User: Which surface of its target does this nanobody cover? The target is the COX assembly mitochondrial protein from Triticeae.

Target sequence: MHPHLTLHRHPMCAEIIEEFQKCHVDHPIKKFFGECTDLKIKLDRCFRQEKAVKRKANFEESKKFKERLQAYKKEMAEKENES

Starting nanobody: QVQLVESGGGLVQAGGSLRLSCAVSGRIFRVFGLGWFRQAPGKEREFVATITAATGRTLYADSVKGRFTISRDTAKNMVFLQMNSLKIEDTALYYCAVEAIVYLNDYGDAEVGEYWGQGTQVTVSS

Co-folded model of the target and the binder:
């Protein structure tokens, strides 16, 4: 059984995915897979951009977590000194 | 990764029939097209048949039109090639291929590519 594939996991690239699918329907390939090359290139770029956005978001969340941890450690050290 | 495994090849007399099967497995997000290609000794690989995943639209090489039929079982993730009225000229290594978006990891990173099987030999004797 083939896993269900949804556009929910790639909302940033959903339009390009649908355009690429439509191009395959509209341009039957006589010789090889390779019709629709411009859309394939756009899709490759989109997946690379999606990955970069996710990495930036992960970096910012990691940075916020480290800042909160440092603040917590400082607060605990100050409480220990006061007692 | 994506894997394609062909089966159903063998030795058959001219005028006979064979049915090739291709099982497609792996982390696939979207299949766009599936096809069969062949390569005879000393010749370049050539297109045989293709089927679009979205609509089931088919296209055939002129040399096989009317004799070969491509079909797909979406539930089993398989593609087939029914080969009738086989000729000696049909002797070749037959490859299954797919163009798809696949997952690279569990975090949803994806790529688009063309993926090929290792081939199944079809030999037509007189």
């Amino acid at each position: 059984m083939h896993p269900h594939l949804t556009l929910h996991r790639h909302p940033m690239c959903a339009e390009i995915i649908e355009e690429f699918q439509k191009c395959h329907v509209d341009h039957p390939i006589k010789k090889f897979f390779g019709e629709c090359t411009d859309l394939k290139i756009k899709l490759d770029r989109c997946f690379r951009q999606e990955k970069a956005v996710k990495r930036k978001a992960n970096f910012e969340e990691s940075k916020k977590f480290k800042e909160r941890l440092q603040a917590y450690k400082k607060e605990m050290a100050e409480k220990e000194n006061e007692s | 990764q994506v894997q394609l495994v062909e089966s159903g090849g063998g030795l058959v007399q001219a005028g006979g029939s064979l049915r090739l099967s291709c099982a497609v497995s792996g982390r696939i997000f979207r299949v766009f097209g599936l096809g069969w290609f062949r390569q005879a000794p000393g010749k370049e690989r050539e297109f045989v048949a293709t089927i679009t995943a979205a609509t089931g639209r088919t296209l055939y090489a002129d040399s096989v039109k009317g004799r070969f039929t491509i079909s797909r079982d979406t539930a089993k993730n398989m593609v087939f090639l029914q080969m009738n009225s086989l000729k000696i000229e049909d002797t070749a290594l037959y490859y299954c291929a797919v163009e798809a978006i696949v997952y690279l990891n569990d975090y949803g990173d994806a790529e688009v590519g063309e993926y090929w099987g290792q081939g199944t030999q079809v030999t037509v004797s007189s």

Reply: It covers a largely helical face, with a hydrophobic patch at the target's Ile17, Phe20, Leu43 and Phe47, charged residues such as Glu18, Lys40 and Lys54 around it, and loops bearing His10 and Pro28. Numbering is sequential along each chain, with no antibody scheme. Every structure and binding effect here is computed, not measured.

User: Does the variant with binder phenylalanine 32 to tyrosine bind more tightly than the starting design?

Reply: No, predicted binding is weaker. In CDR1, Phe32 rests against the target's Ile17, Phe20, Gln21 and His24. The tyrosine variant has no reliable pose, but its extra hydroxyl may be hard to fit there.

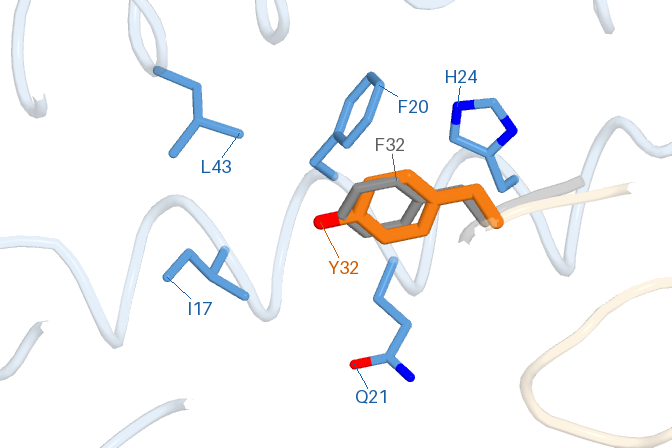
Phenylalanine 32 to tyrosine near target Ile17, Phe20, Gln21 and His24, with the old side chain gray, the new one orange and target residues blue. In every panel, a dashed line is a polar contact in that particular model; the text counts only contacts that most of the models share.

User: Does glycine 108 to proline strengthen binding?

Reply: No, predicted binding stays about the same. This CDR3 glycine only grazes the target's Arg9, His10 and Lys54, so there may be little to lose. The proline's placement is uncertain.

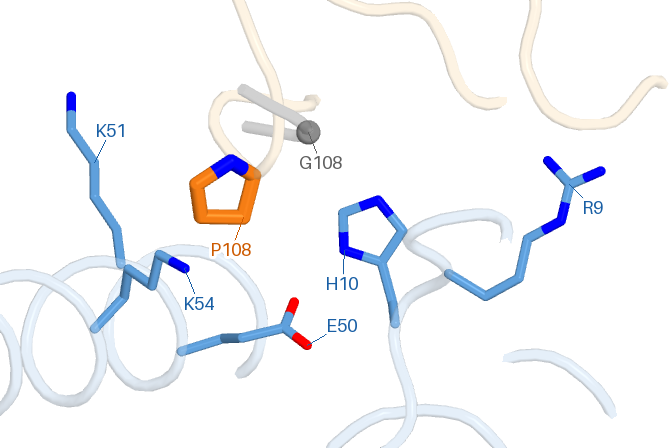
Glycine 108 to proline, with target Arg9, His10 and Lys54.

User: Assess whether aspartate 106 to serine damages binding.

Reply: It doesn't; computed binding is stable. Neither side chain keeps a lasting contact with the target, which suggests that this CDR3 charge contributes little.

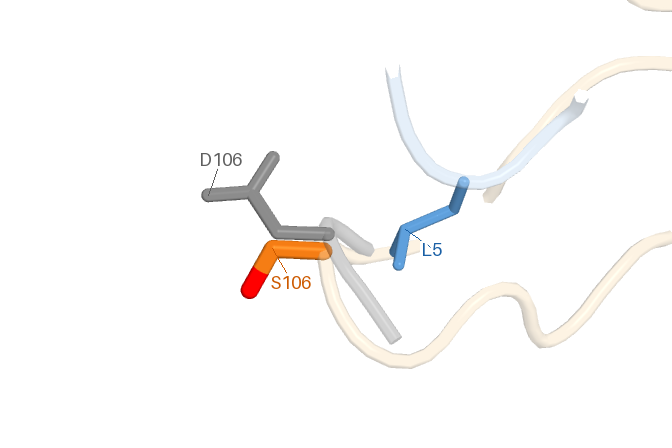
Aspartate 106 to serine, with target Leu5.

User: Comment on whether isoleucine 28 to serine favours or disfavours binding.

Reply: It disfavours binding in the predictions. Ile28 in CDR1 merely brushes the target's Leu5, and the variant cannot be placed with confidence, so the contacts don't explain the loss.

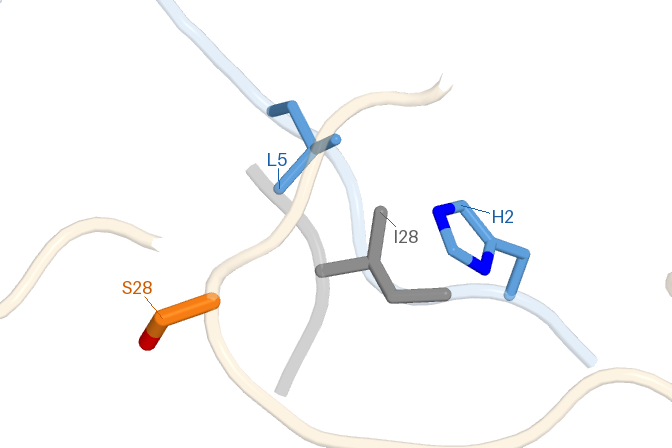
Isoleucine 28 to serine, overlaid on the parent's pose, with target His2 and Leu5.

User: Is binding tighter with leucine 59 to phenylalanine, isoleucine 101 to tyrosine and tyrosine 107 to threonine together?

Reply: No, it is predicted to be weaker. In the parent, Leu59 in CDR2 lies on the target's Pro28, Ile29 and Lys30. In CDR3, Ile101 meets the target's Ile17, Leu43 and Phe47, and the Tyr107 backbone hydrogen-bonds to its Lys54. A tyrosine might crowd the hydrophobic patch, but the new pose is unresolved and no mutation can be singled out.

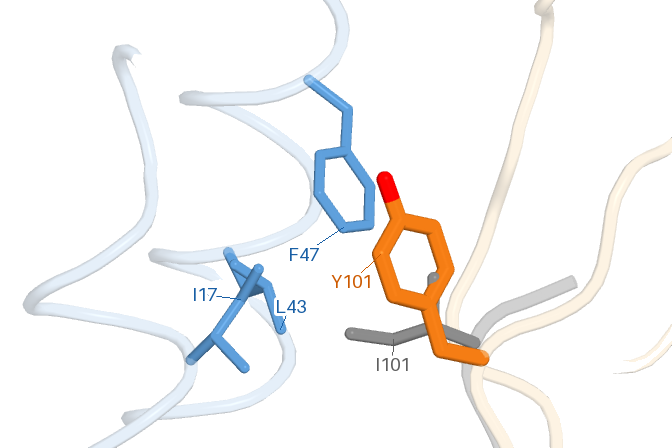
Isoleucine 101 to tyrosine, with target Ile17, Leu43 and Phe47.

User: Do arginine 30 to leucine, glycine 33 to proline and threonine 55 to valine strengthen binding?

Reply: No, modelled binding gets weaker. The binder's Arg30 forms a salt bridge with target Glu18 and a hydrogen bond with Gln21, and a leucine side chain can make neither. Gly33 skims the target's His24, while Thr55 leans on its Val25. Losing the arginine is a plausible cause, though it changes alongside the others and no dependable pose emerges.

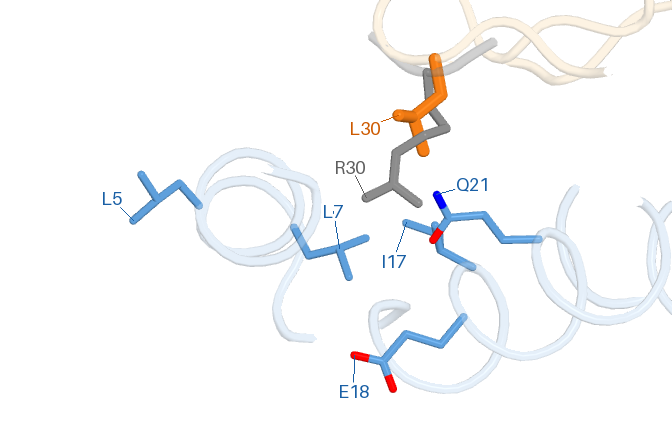
Arginine 30 to leucine, with target Ile17, Glu18 and Gln21.

User: Does glycine 35 to lysine damage binding?

Reply: It doesn't; predicted binding holds steady. The binder adopts a different pose, yet neither residue at this CDR1 position makes a consistent contact with the target.

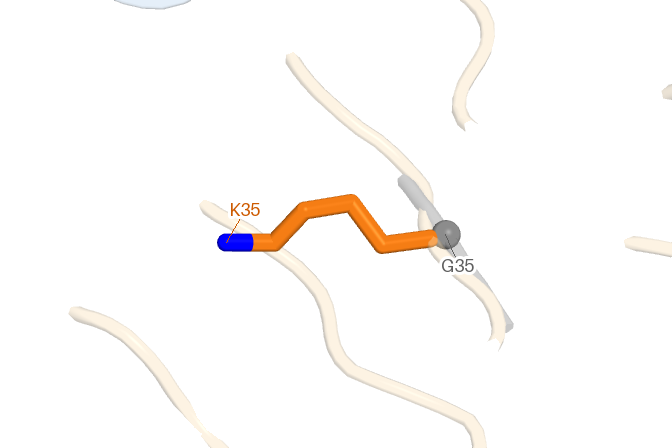
Glycine 35 to lysine, with the parent overlaid on the new pose and no target residue near enough to draw.

User: Does glycine 35 to leucine favour or disfavour binding?

Reply: It favours predicted binding, and this variant becomes the parent. Leu35 reaches the target's own Phe32, where glycine made no stable contact. Since lysine brings no gain, hydrophobic character probably matters more than size alone. Elsewhere, the binder's Tyr103 and the backbone of Asp106 gain hydrogen bonds to target His8, while its Phe29 loses touch with target Thr6.

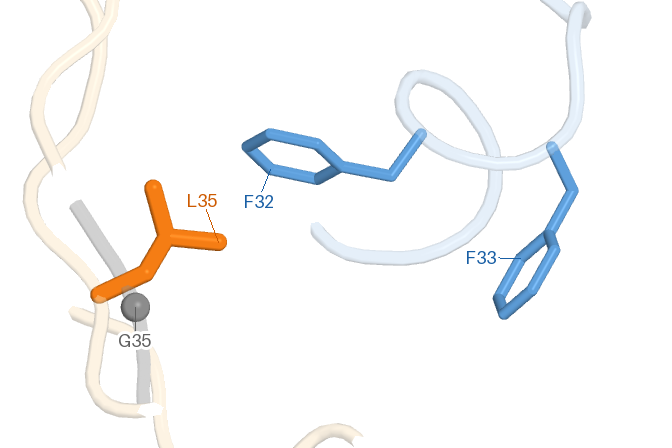
Glycine 35 to leucine, with target Phe32 and Phe33.

User: Does the glycine 33 to tryptophan variant bind more tightly than this parent?

Reply: No, computed binding is weaker. Gly33 has no persistent target contact, and the tryptophan's position is unclear. The bulky ring may lack room, or CDR1 may need glycine's backbone freedom.

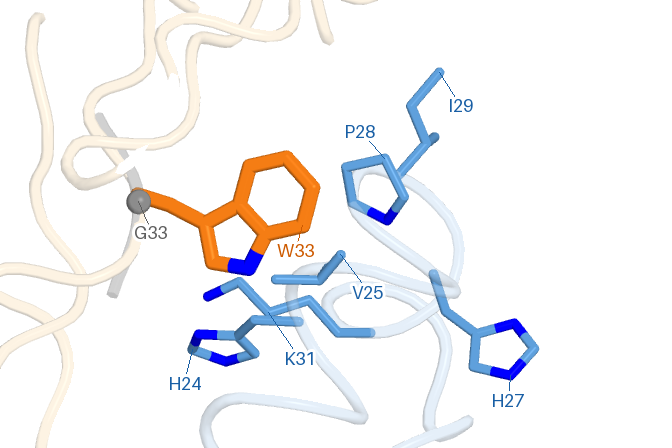
Glycine 33 to tryptophan, overlaid on the parent's pose, with target His24, Val25 and Pro28.

User: Do phenylalanine 29 to tyrosine, phenylalanine 32 to tyrosine and glycine 33 to tryptophan together strengthen binding?

Reply: No, predicted binding gets far weaker. The parent's Phe29 sits against target His10, and its Phe32 against Phe20, Gln21 and His24. There is no trustworthy pose to compare, but the mutations at 32 and 33 each score worse alone, so their costs may add up.

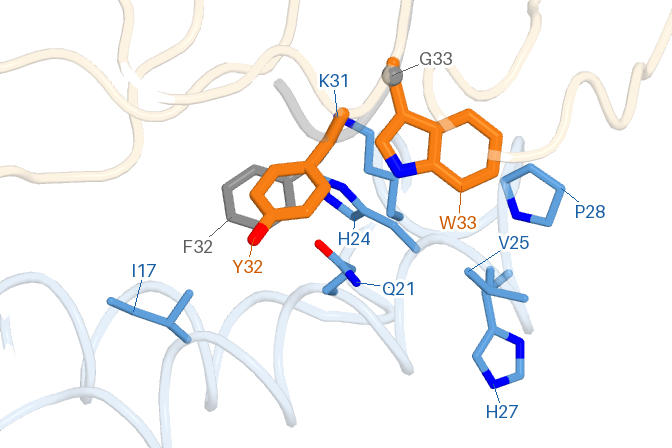
Phenylalanine 32 to tyrosine and glycine 33 to tryptophan, overlaid on the parent's pose, with target Gln21, His24 and Val25.

User: Assess whether phenylalanine 32 to leucine, isoleucine 101 to threonine and valine 112 to isoleucine damage binding.

Reply: They do; modelled binding suffers badly. All three sit on or beside the hydrophobic patch, with Val112 in CDR3 touching the target's Phe20 and Leu43. Removing a ring at 32 and putting a smaller, polar residue at 101 could loosen that packing. The variant's pose is uncertain, and the individual effects can't be separated.

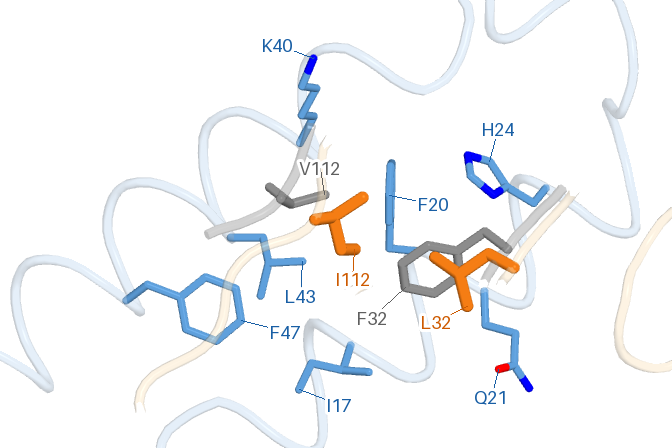
Valine 112 to isoleucine and phenylalanine 32 to leucine, overlaid on the parent's pose, with target Phe20, His24 and Leu43.

User: In the parent carrying Leu35, does phenylalanine 32 to tyrosine alone favour or disfavour binding?

Reply: It disfavours predicted binding here too. The binder's Phe32 still lies against target Phe20, Gln21 and His24, and tyrosine again yields no convincing pose. The same result in two backgrounds suggests the hydroxyl itself is unwelcome.

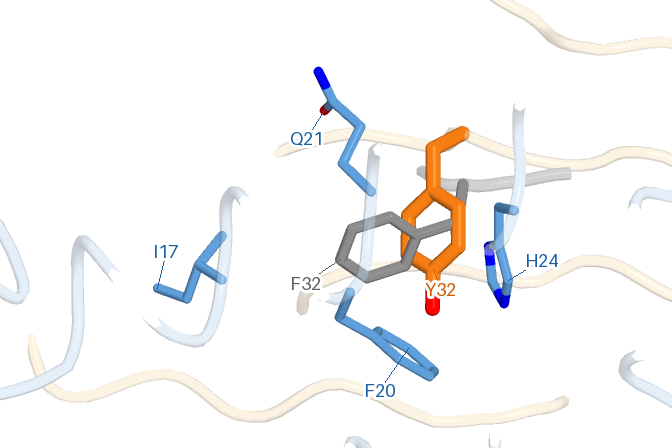
Phenylalanine 32 to tyrosine, overlaid on the parent's pose, with target Phe20, Gln21 and His24.

User: Does the variant with phenylalanine 29 to tyrosine, threonine 52 to isoleucine and glycine 108 to aspartate bind more tightly than the parent?

Reply: Yes, it is predicted to bind more tightly, and all three mutations carry forward. Tyr29 keeps the contact with target His10, adds Leu7 and hydrogen-bonds to that leucine's backbone. In CDR2, the more hydrophobic Ile52 extends from target Val25 to Pro28. Asp108 turns glycine's glancing contacts into a salt bridge with target Arg9 and a backbone hydrogen bond to Lys54. Meanwhile, the binder's Tyr103 moves from target His8 to His10, and Asp106 lets go of His8. Any of the three mutations could contribute to the gain.

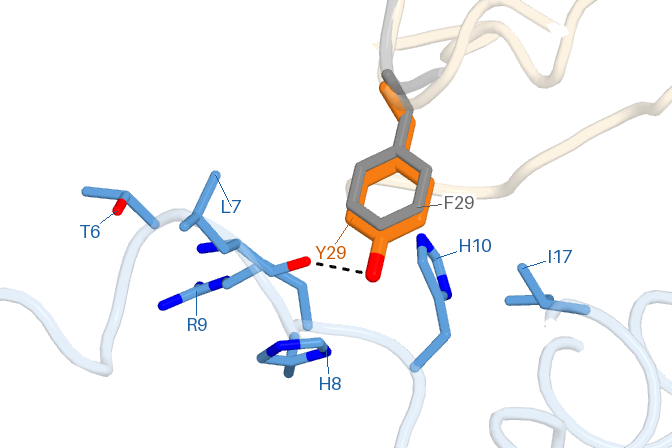
Phenylalanine 29 to tyrosine, with target Leu7, Arg9 and His10.

User: Do phenylalanine 32 to tyrosine, glycine 33 to tryptophan and leucine 59 to phenylalanine strengthen binding?

Reply: No, computed binding gets much weaker. Tyr32 keeps its neighbours and gains a hydrogen bond to the backbone of target Ile17. Trp33 presses on target His24, and Phe59 covers Pro28 and Ile29 as leucine does. These contacts don't account for the drop, but the earlier single mutations point to 32 and 33. An added contact need not mean a better design.

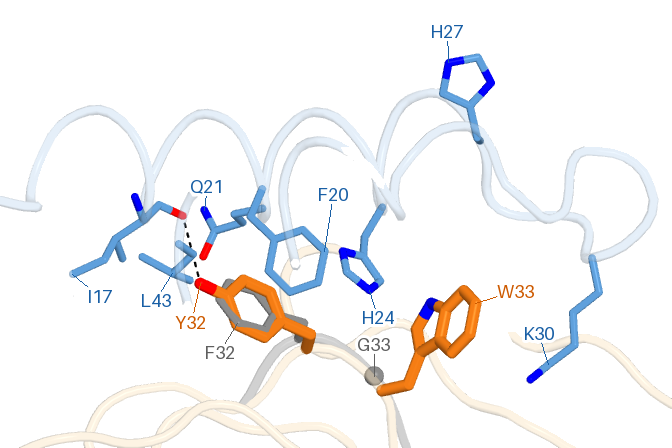
Phenylalanine 32 to tyrosine and glycine 33 to tryptophan, with target Ile17, Phe20, Gln21 and His24.

User: Do leucine 59 to phenylalanine, glutamate 111 to tyrosine and glutamate 114 to threonine damage binding?

Reply: They don't; predicted binding improves, making this the new parent. Phe59 stays on the target's Pro28 and Ile29, nonpolar partners that suit a ring. In CDR3, Tyr111 only grazes target Phe47 and Lys51, much as glutamate grazed Phe47. Thr114 hydrogen-bonds to target Lys40, which Glu114 was scarcely reaching in the parent. The binder's Glu99 also regains a salt bridge with Lys40, Tyr103 hydrogen-bonds to His10, and Tyr29 meets Arg9. Better pairing around Lys40 may help, though the credit belongs to the set.

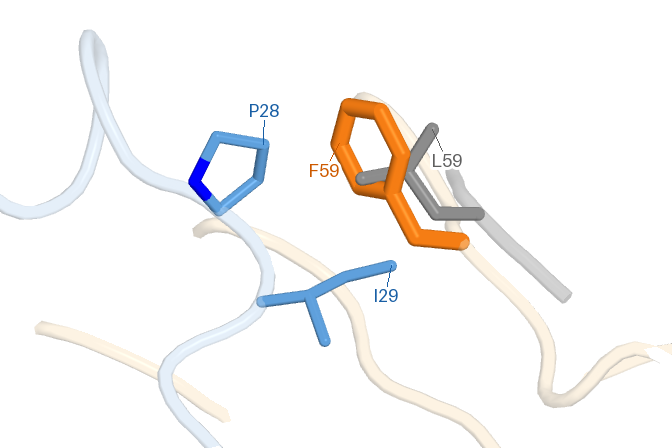
Leucine 59 to phenylalanine, with target Pro28 and Ile29.

User: Comment on whether isoleucine 52 to methionine, isoleucine 101 to methionine and tyrosine 103 to alanine favour or disfavour binding.

Reply: They strongly disfavour modelled binding. Alanine cannot reproduce Tyr103's packing and hydrogen bond with target His10. Flexible methionines may also fit less snugly than the branched isoleucines, at target Val25 and Pro28 and on the hydrophobic patch. With no settled pose and three simultaneous mutations, these remain inferences.

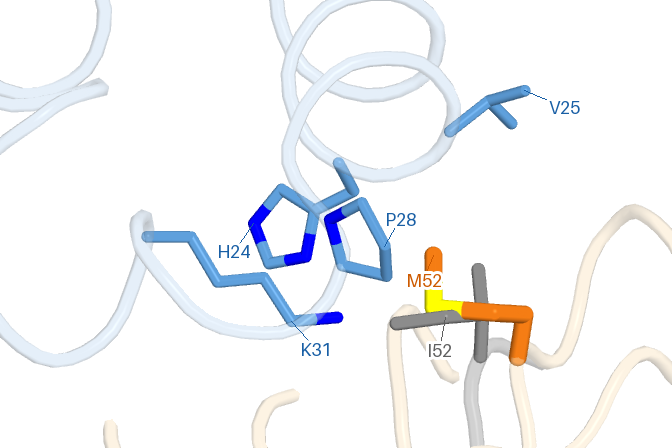
Isoleucine 52 to methionine, with target His24, Val25 and Pro28.

User: Is binding tighter with threonine 55 to asparagine, phenylalanine 59 to tryptophan and tyrosine 103 to phenylalanine?

Reply: No, it is predicted to be weaker. Asn55 largely loses threonine's contact with target Val25, while Trp59 stays on Pro28 and Ile29. Phe103 touches target Pro3, Arg9 and His10 but lacks the hydroxyl for the His10 hydrogen bond. The binder's Ile52 gains target His24, and Val112 loses Phe20. The losses seem to outweigh the additions, with no single mutation clearly responsible.

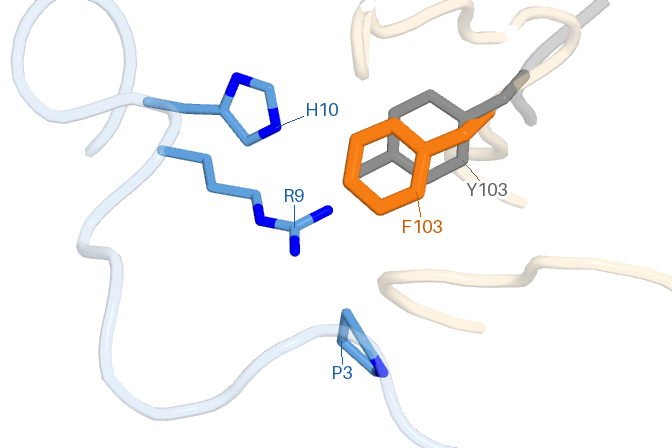
Tyrosine 103 to phenylalanine, with target Pro3, Arg9 and His10.

User: Which design is best overall, and what does this target want from a binder?

Reply: The best carries Tyr29, Leu35, Ile52, Phe59, Asp108, Tyr111 and Thr114. It is predicted to bind far better than the start, with moderate confidence in its interface.

Final nanobody: QVQLVESGGGLVQAGGSLRLSCAVSGRIYRVFGLLWFRQAPGKEREFVATIIAATGRTFYADSVKGRFTISRDTAKNMVFLQMNSLKIEDTALYYCAVEAIVYLNDYDDAYVGTYWGQGTQVTVSS

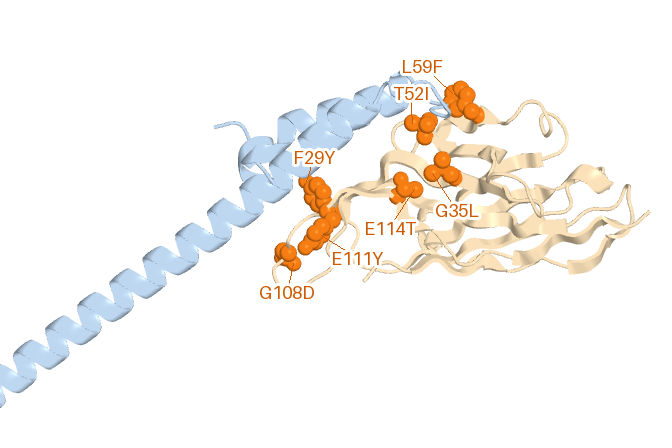
The final complex, with the target pale blue, the binder pale orange and the side chains that differ from the start as orange spheres.

The predictions favour a hydrophobic centre: binder Phe32, Ile101 and Val112 over the target's Ile17, Phe20, Leu43 and Phe47, with Ile52, Thr55 and Phe59 covering its Val25, Pro28 and Ile29. Leucine at binder position 35 is the only gain isolated by a single mutation, although its contact with target Phe32 is not evident in the final model.

Around that centre, they favour matched polar partners: binder Arg30 for target Glu18 and Gln21, Glu99 and Thr114 for Lys40, Asp109 for Lys54 and Arg55, and tyrosines at 29 and 103 beside His10. Asp108 keeps its backbone bond to Lys54, but its salt bridge to Arg9 does not persist. These preferences rest on modelled contacts and grouped mutations.

The clearest things to avoid in the binder are tyrosine at 32, tryptophan at 33 and serine at 28. Replacing Arg30, Ile101 or Tyr103 also accompanies weaker predicted binding, though only in combination with other mutations.